Editing a nanobody against the REDY-like protein HapK

The target is the REDY-like protein HapK from an Actinomycetes bacterium.

Target sequence: MKIFVLYRLKDGVSFDTYKRWSLGEDQPTLRVHTDVARFSVYATTAADASTAPYDVVEEIEVADLEAWTRVTESSDVKALGPAFEGFVDPDSVCILLGEEIAE

Starting nanobody, numbered sequentially along the chain: QVQLVESGGGLVQAGGSLRLSCAASGSIFSGSDVGWYRQAPGKQRELVAAISRGGSTEYADSVKGRFTISRDNAKNTVYLQMNSLKPGDTAVYYCNLELRLRFVELSYWGQGTQVTVSS

All structures and binding effects described here come from prediction, not from laboratory measurement.

Round 1 changes R to V at position 100 and L to Y at position 106, both in the binder's CDR3. R100 only grazes target T72, and L106 has no steady contact. How does this compare with the starting design?

Result: The pair is predicted to be advantageous, and this design becomes the parent for further edits. V100 brushes target T69 and T72, while Y106 packs against I95. The larger ring may reach a nonpolar surface that leucine misses, though neither edit is tested alone.

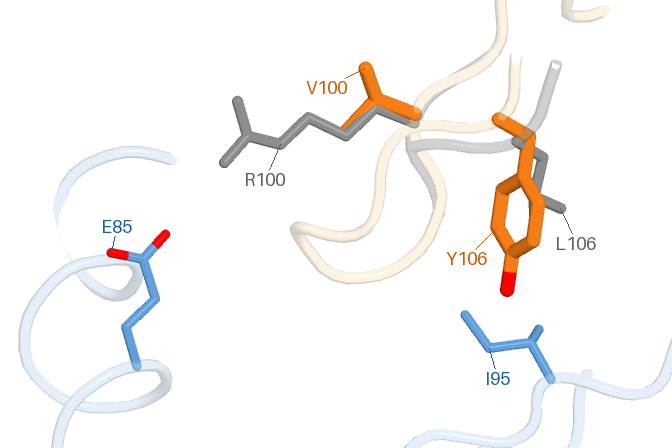
R100V and L106Y near target E85 and I95, with old side chains gray, new ones orange and target residues blue. Throughout, dashed lines are the polar contacts of just the one model drawn; some don't hold up in repeat predictions, and the text doesn't count them.

Round 2 makes three binder edits: I to L at position 28 and V to L at 34 in CDR1, and R to Y at 53 in CDR2. I28 rests on target L65, V34 has no steady contact, and R53 packs against T69 and forms a salt bridge with E73. What do the edits do?

Result: This is a better predicted binder and the new parent. L28 and L34 behave much as before, while Y53 lies against target E66, T69, R70 and E73. Binder G31 gains a backbone hydrogen bond to T69, and binder F103 reaches K78. Broad packing along the helix may outweigh the lost salt bridge, but the credit belongs to the three edits together.

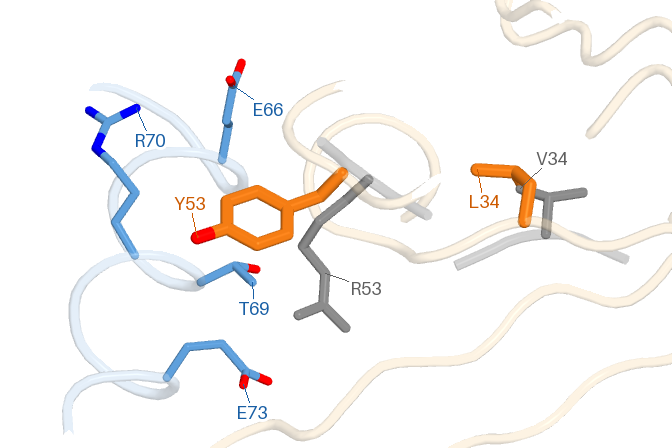
R53Y and V34L, shown with target E66, T69, R70 and E73.

Round 3 changes R to F at position 102 and F to L at 103 in CDR3. R102 packs against target V5 and F84 and forms salt bridges with D26 and E58. F103 sits against V77, K78, L80, G81 and F84. What is the effect?

Result: The edits are predicted to be severely damaging, so the parent stays. The binder cannot be placed with confidence, leaving no new contacts to interpret. Losing the charge that pairs with two acidic residues is a plausible cause, possibly compounded by the smaller side chain at 103.

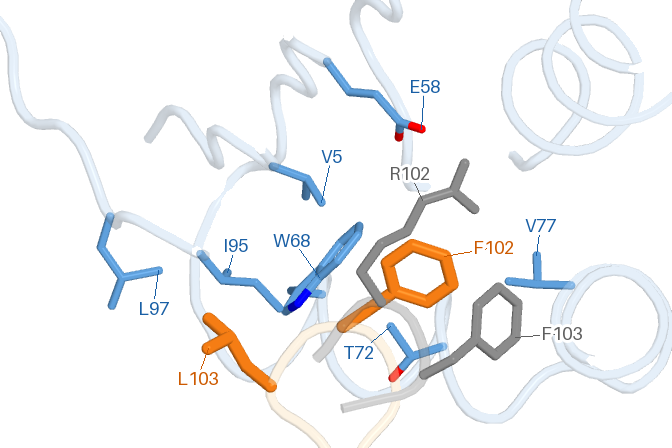
R102F and F103L with target V5, E58, W68, T72, V77, I95 and L97.

Round 4 changes S to T at position 27 and G to P at 31 in CDR1, and L to W at 99 in CDR3. S27 skims target L65 and L97, G31 hydrogen-bonds to T69 through its backbone, and L99 grazes L65. How does the design fare?

Result: The predicted effect is strongly negative, and the edits are dropped. P31 and W99 both pack against target L65, but T27 has no steady contact and the bond to T69 disappears. Binder Y53 loses E66 and R70, and binder Y106 loses I95. Rigid proline or bulky tryptophan may push the loops out of place.

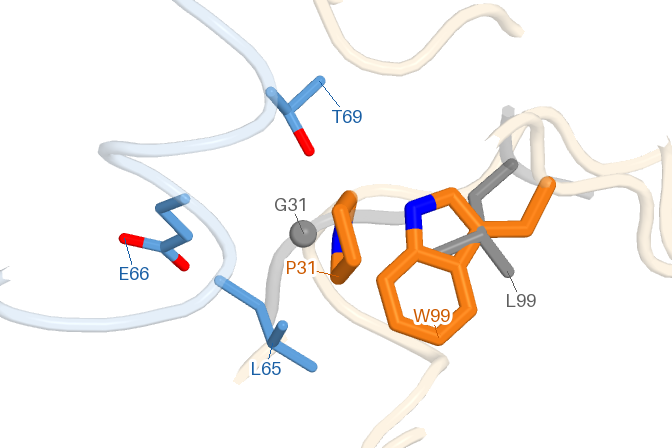
G31P and L99W beside target L65, E66 and T69.

Round 5 changes S to T at position 27, L to Y at 28 and Y to G at 53. In the parent, S27 lightly touches target L65 and L97, L28 rests on L65, and Y53 spans E66, T69, R70 and E73. What follows?

Result: By the model, this design is far less likely to bind, and it is set aside. Y28 packs against target L65 and L97, and binder S30 against E66, but T27 and G53 make no steady contact. Removing the ring at 53 probably costs more than CDR1 recovers, although the edits are not separated.

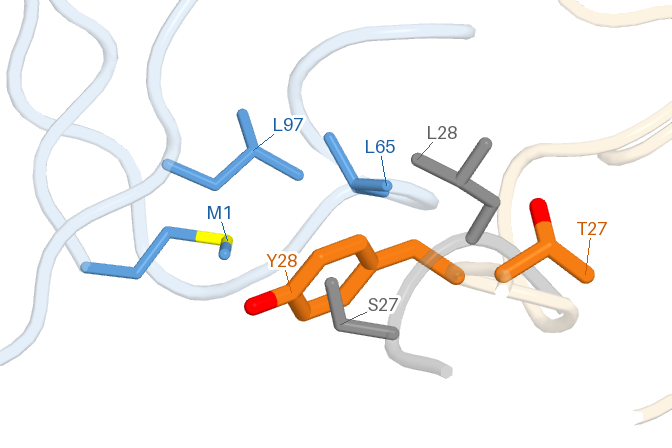
L28Y and S27T near target M1, L65 and L97.

Round 6 makes one CDR1 edit, G to F at position 31, where the backbone hydrogen-bonds to target T69. What does adding a side chain do?

Result: It is predicted to be very harmful, and G31 stays. F31 packs against target L65, but the hydrogen bond goes and binder Y53 loses R70. Proline at this position also trades that bond for L65, suggesting that glycine's small size or backbone freedom lets the loop approach T69.

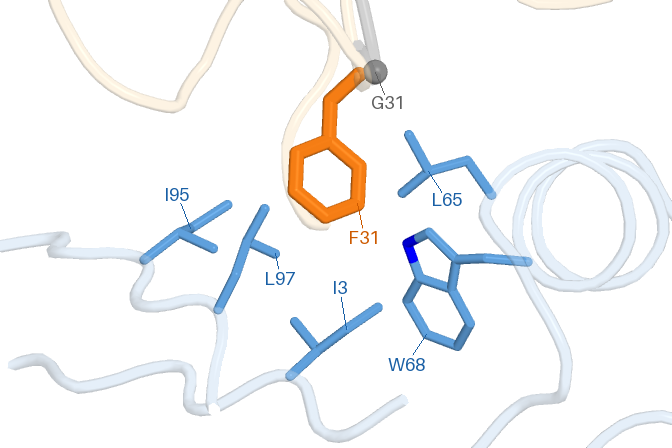
G31F with target I3, L65, W68, I95 and L97, the old binder overlaid on the new pose.

Round 7 changes F to H at position 103, whose ring lies against target V77, K78, L80, G81 and F84. How does one ring compare with the other?

Result: Histidine gives a much poorer predicted binder and is not kept. The binder adopts a different pose, and H103 packs only against target K78. A smaller, more polar ring probably suits this largely nonpolar patch badly.

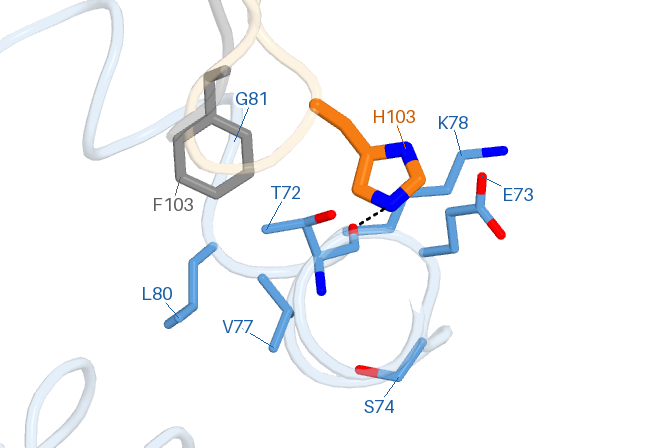
F103H with target T72, E73, S74, V77, K78, L80 and G81.

Round 8 changes L to I at position 99 and V to N at 104 in CDR3. L99 just reaches target L65, while V104 packs against V93 and I95. What is the outcome?

Result: The pair is predicted to be tolerated, with no clear gain, so the parent stands. I99 brushes target L65 and T69, and N104 keeps V93 but loses I95. The edits could each be neutral, or they could offset one another.

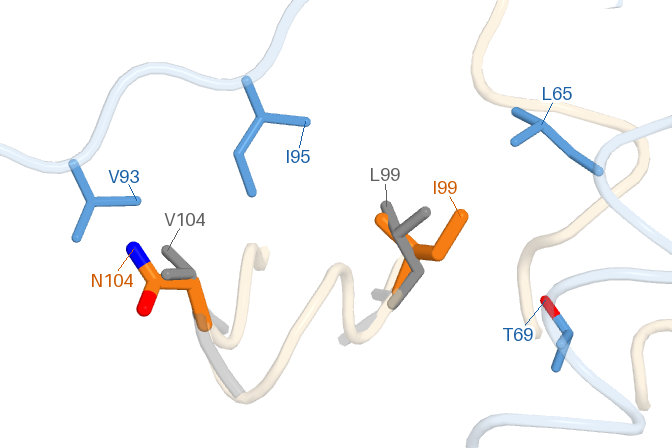
V104N and L99I near target L65, T69, V93 and I95.

Round 9 tries F to L at position 103 alone, again replacing the ring that covers target V77, K78, L80, G81 and F84. How does leucine fare?

Result: The predicted effect is negative, and F103 stays. L103 retains target L80, G81 and F84 but loses V77 and K78, so it seems too small to cover the patch. The setback is milder than in round 3, implying that the edit at 102 adds to the damage there.

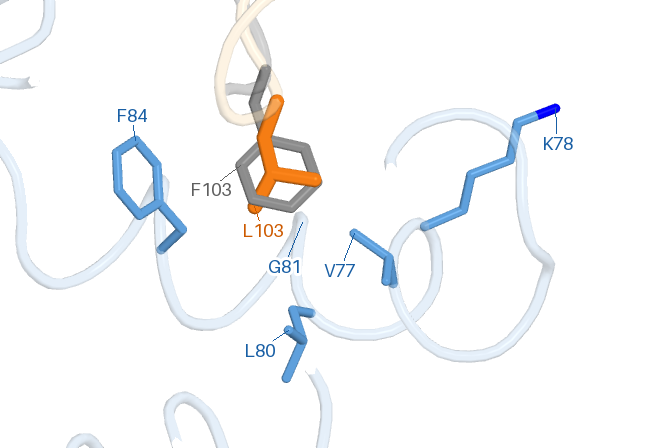
F103L among target V77, K78, L80, G81 and F84.

Round 10 changes F to Y at position 103, adding a hydroxyl to the ring that sits on the same target patch, from V77 to F84. What does that change?

Result: Tyrosine is predicted to be harmful and is dropped. Y103 hydrogen-bonds to the backbone of target V77 and G81 and packs against L80, G81 and F84, but no longer against V77 or K78. The new bonds may not repay the cost of burying a polar group and shifting the ring.

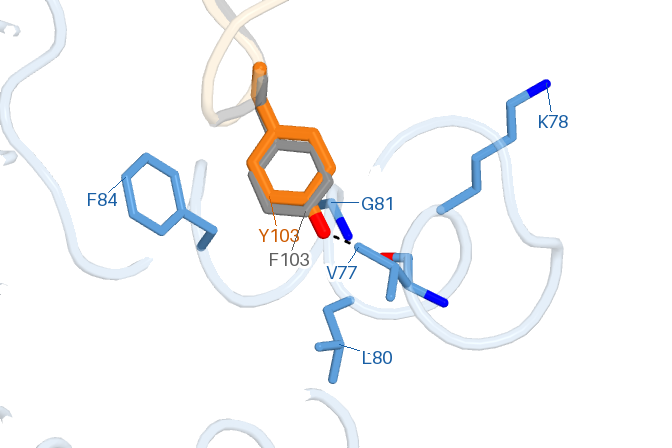
F103Y among target V77, K78, L80, G81 and F84.

Round 11 changes R to Y at position 102 and F to Y at 103. R102 pairs with target D26 and E58 and touches V5 and F84, while F103 covers the patch from V77 to F84. How do two tyrosines perform?

Result: The design is a far poorer predicted binder, and the parent remains. Y102 packs against target V5, E58, W68 and F84 and hydrogen-bonds to D26 and E58. Y103 contacts V77, L80, G81 and F84, and binder V100 gains a backbone hydrogen bond to T72. Since the loss exceeds that from Y103 alone, neutral hydrogen bonds appear to be a weak substitute for arginine's salt bridges.

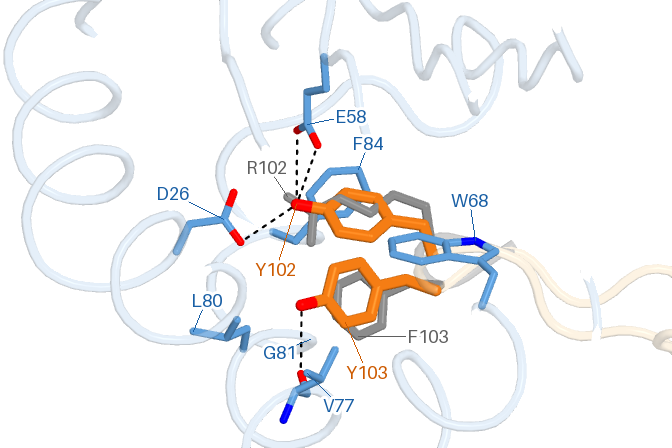
R102Y and F103Y with target D26, E58, W68, V77, L80, G81 and F84.

Round 12 changes S to K at position 30 in CDR1, where serine grazes target L65 and E66. What does a positive charge do here?

Result: The edit is predicted to be harmless but brings no benefit, and it is not kept. K30 only brushes target E66, forming no salt bridge, and binder F103 loses K78. This position probably lies at the rim, where its side chain matters little.

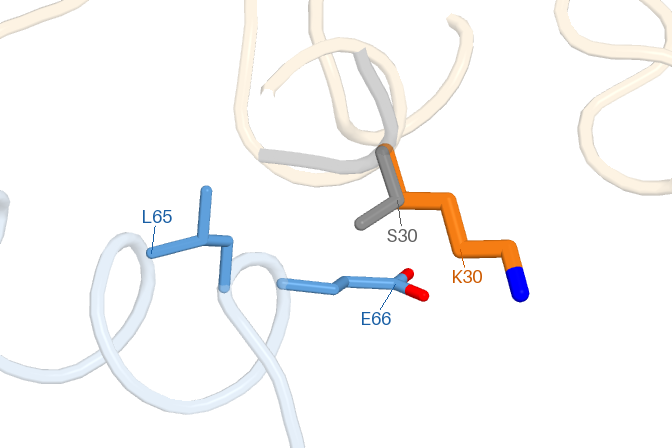
S30K beside target L65 and E66.

Round 13 changes S to K at position 27 and R to Q at 102. S27 skims target L65 and L97, and R102 bridges D26 and E58 while packing against V5 and F84. What is the net effect?

Result: The design is less likely to bind, by the model, and the parent is retained. K27 forms a salt bridge with target E99. Q102 keeps V5 and F84 and hydrogen-bonds to E58, but both original salt bridges vanish. A new charge pair at the edge probably cannot make up for them.

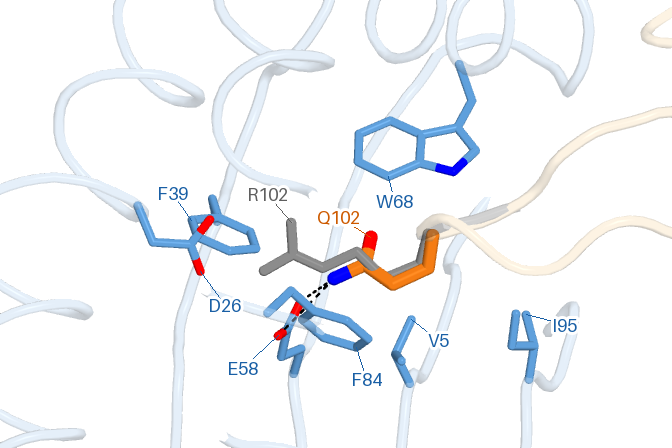
R102Q with target V5, D26, F39, E58, W68, F84 and I95.

Round 14 changes L to I at position 28, S to T at 30 and Y to H at 106. L28 rests on target L65, S30 grazes L65 and E66, and Y106 packs against I95. How does this combination compare?

Result: It is predicted to be damaging and is discarded. I28 still packs against target L65 and T30 brushes E66, but H106 hardly reaches I95. That thinner contact is a possible cause, in keeping with round 1, though the CDR1 edits may contribute.

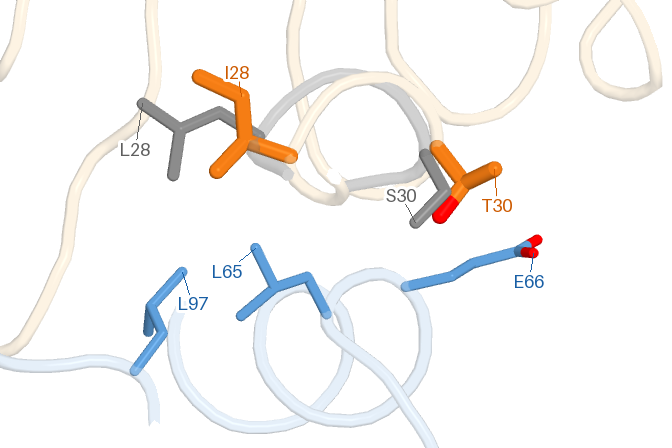
L28I and S30T near target L65, E66 and L97.

Round 15 changes L to I at position 99 by itself, at a CDR3 site that only grazes target L65. What happens?

Result: The edit is predicted to be helpful, and this design becomes the parent. I99 lightly touches target L65 and T69, while binder L28 stops packing against L65. These contacts do not explain the gain. The comparison with round 8 suggests that asparagine at 104 cancels the benefit there.

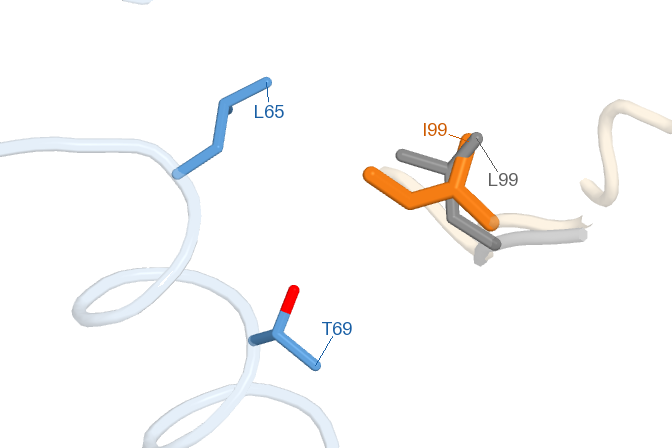
L99I beside target L65 and T69.

Round 16 changes R to I at position 102 and Y to L at 106. R102 holds its salt bridges to target D26 and E58 and its packing against V5 and F84, and Y106 rests on I95. What does the model make of this pair?

Result: The predicted effect is sharply negative, so the parent stands. No reliable pose emerges. Isoleucine cannot pair with the acidic residues, and leucine at 106 has no steady contact in the starting design, so both edits may contribute.

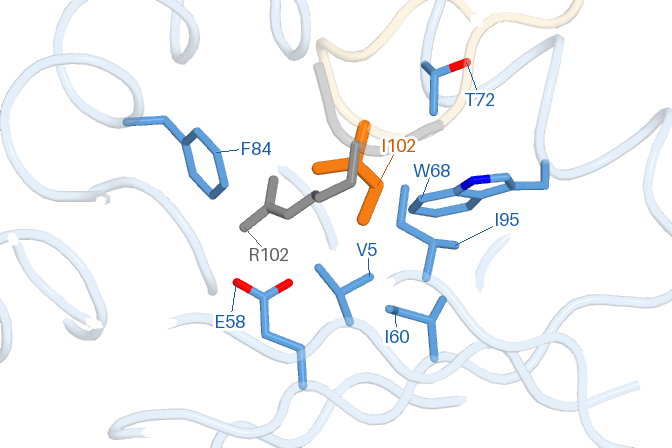
R102I with target V5, E58, I60, W68, T72, F84 and I95.

The best design is the one from round 15, carrying I28L, V34L, R53Y, L99I, R100V and L106Y. It is a far better predicted binder than the start, and its interface is modelled with confidence.

Final sequence: QVQLVESGGGLVQAGGSLRLSCAASGSLFSGSDLGWYRQAPGKQRELVAAISYGGSTEYADSVKGRFTISRDNAKNTVYLQMNSLKPGDTAVYYCNLEIVLRFVEYSYWGQGTQVTVSS

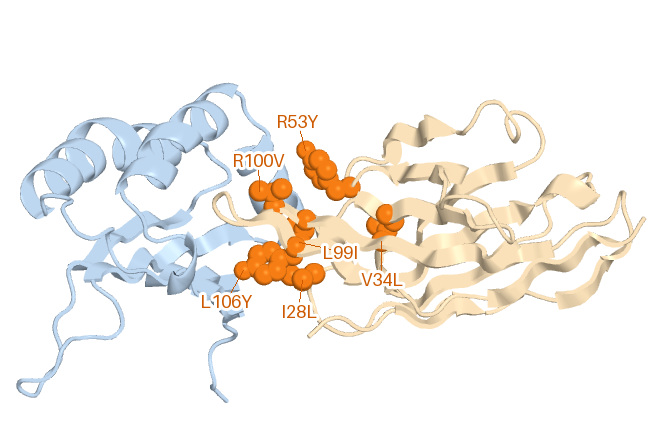
The whole final complex, with the target pale blue, the binder pale orange and side chains that differ from the start as orange spheres.

The predictions favor an interface built around CDR3. Binder position 102 suits arginine, which packs against target V5 and F84 while pairing with D26 and E58; every design replacing it fares worse, though each carries another edit too. Position 103 suits phenylalanine, large and nonpolar, against target V77, L80, G81 and F84. Nonpolar L101 and V104 and the ring of Y106 cover target I95, with V104 also touching V93. Isoleucine is preferred to leucine at 99, for unclear reasons.

Along the helix bearing target T69, the predictions favor glycine at binder position 31, for its backbone hydrogen bond, and tyrosine at 53, against T69 and R70. They argue against removing the charge at 102, putting smaller or more polar residues at 103, adding bulk or rigidity at 31, and accepting new contacts elsewhere at the expense of these central ones.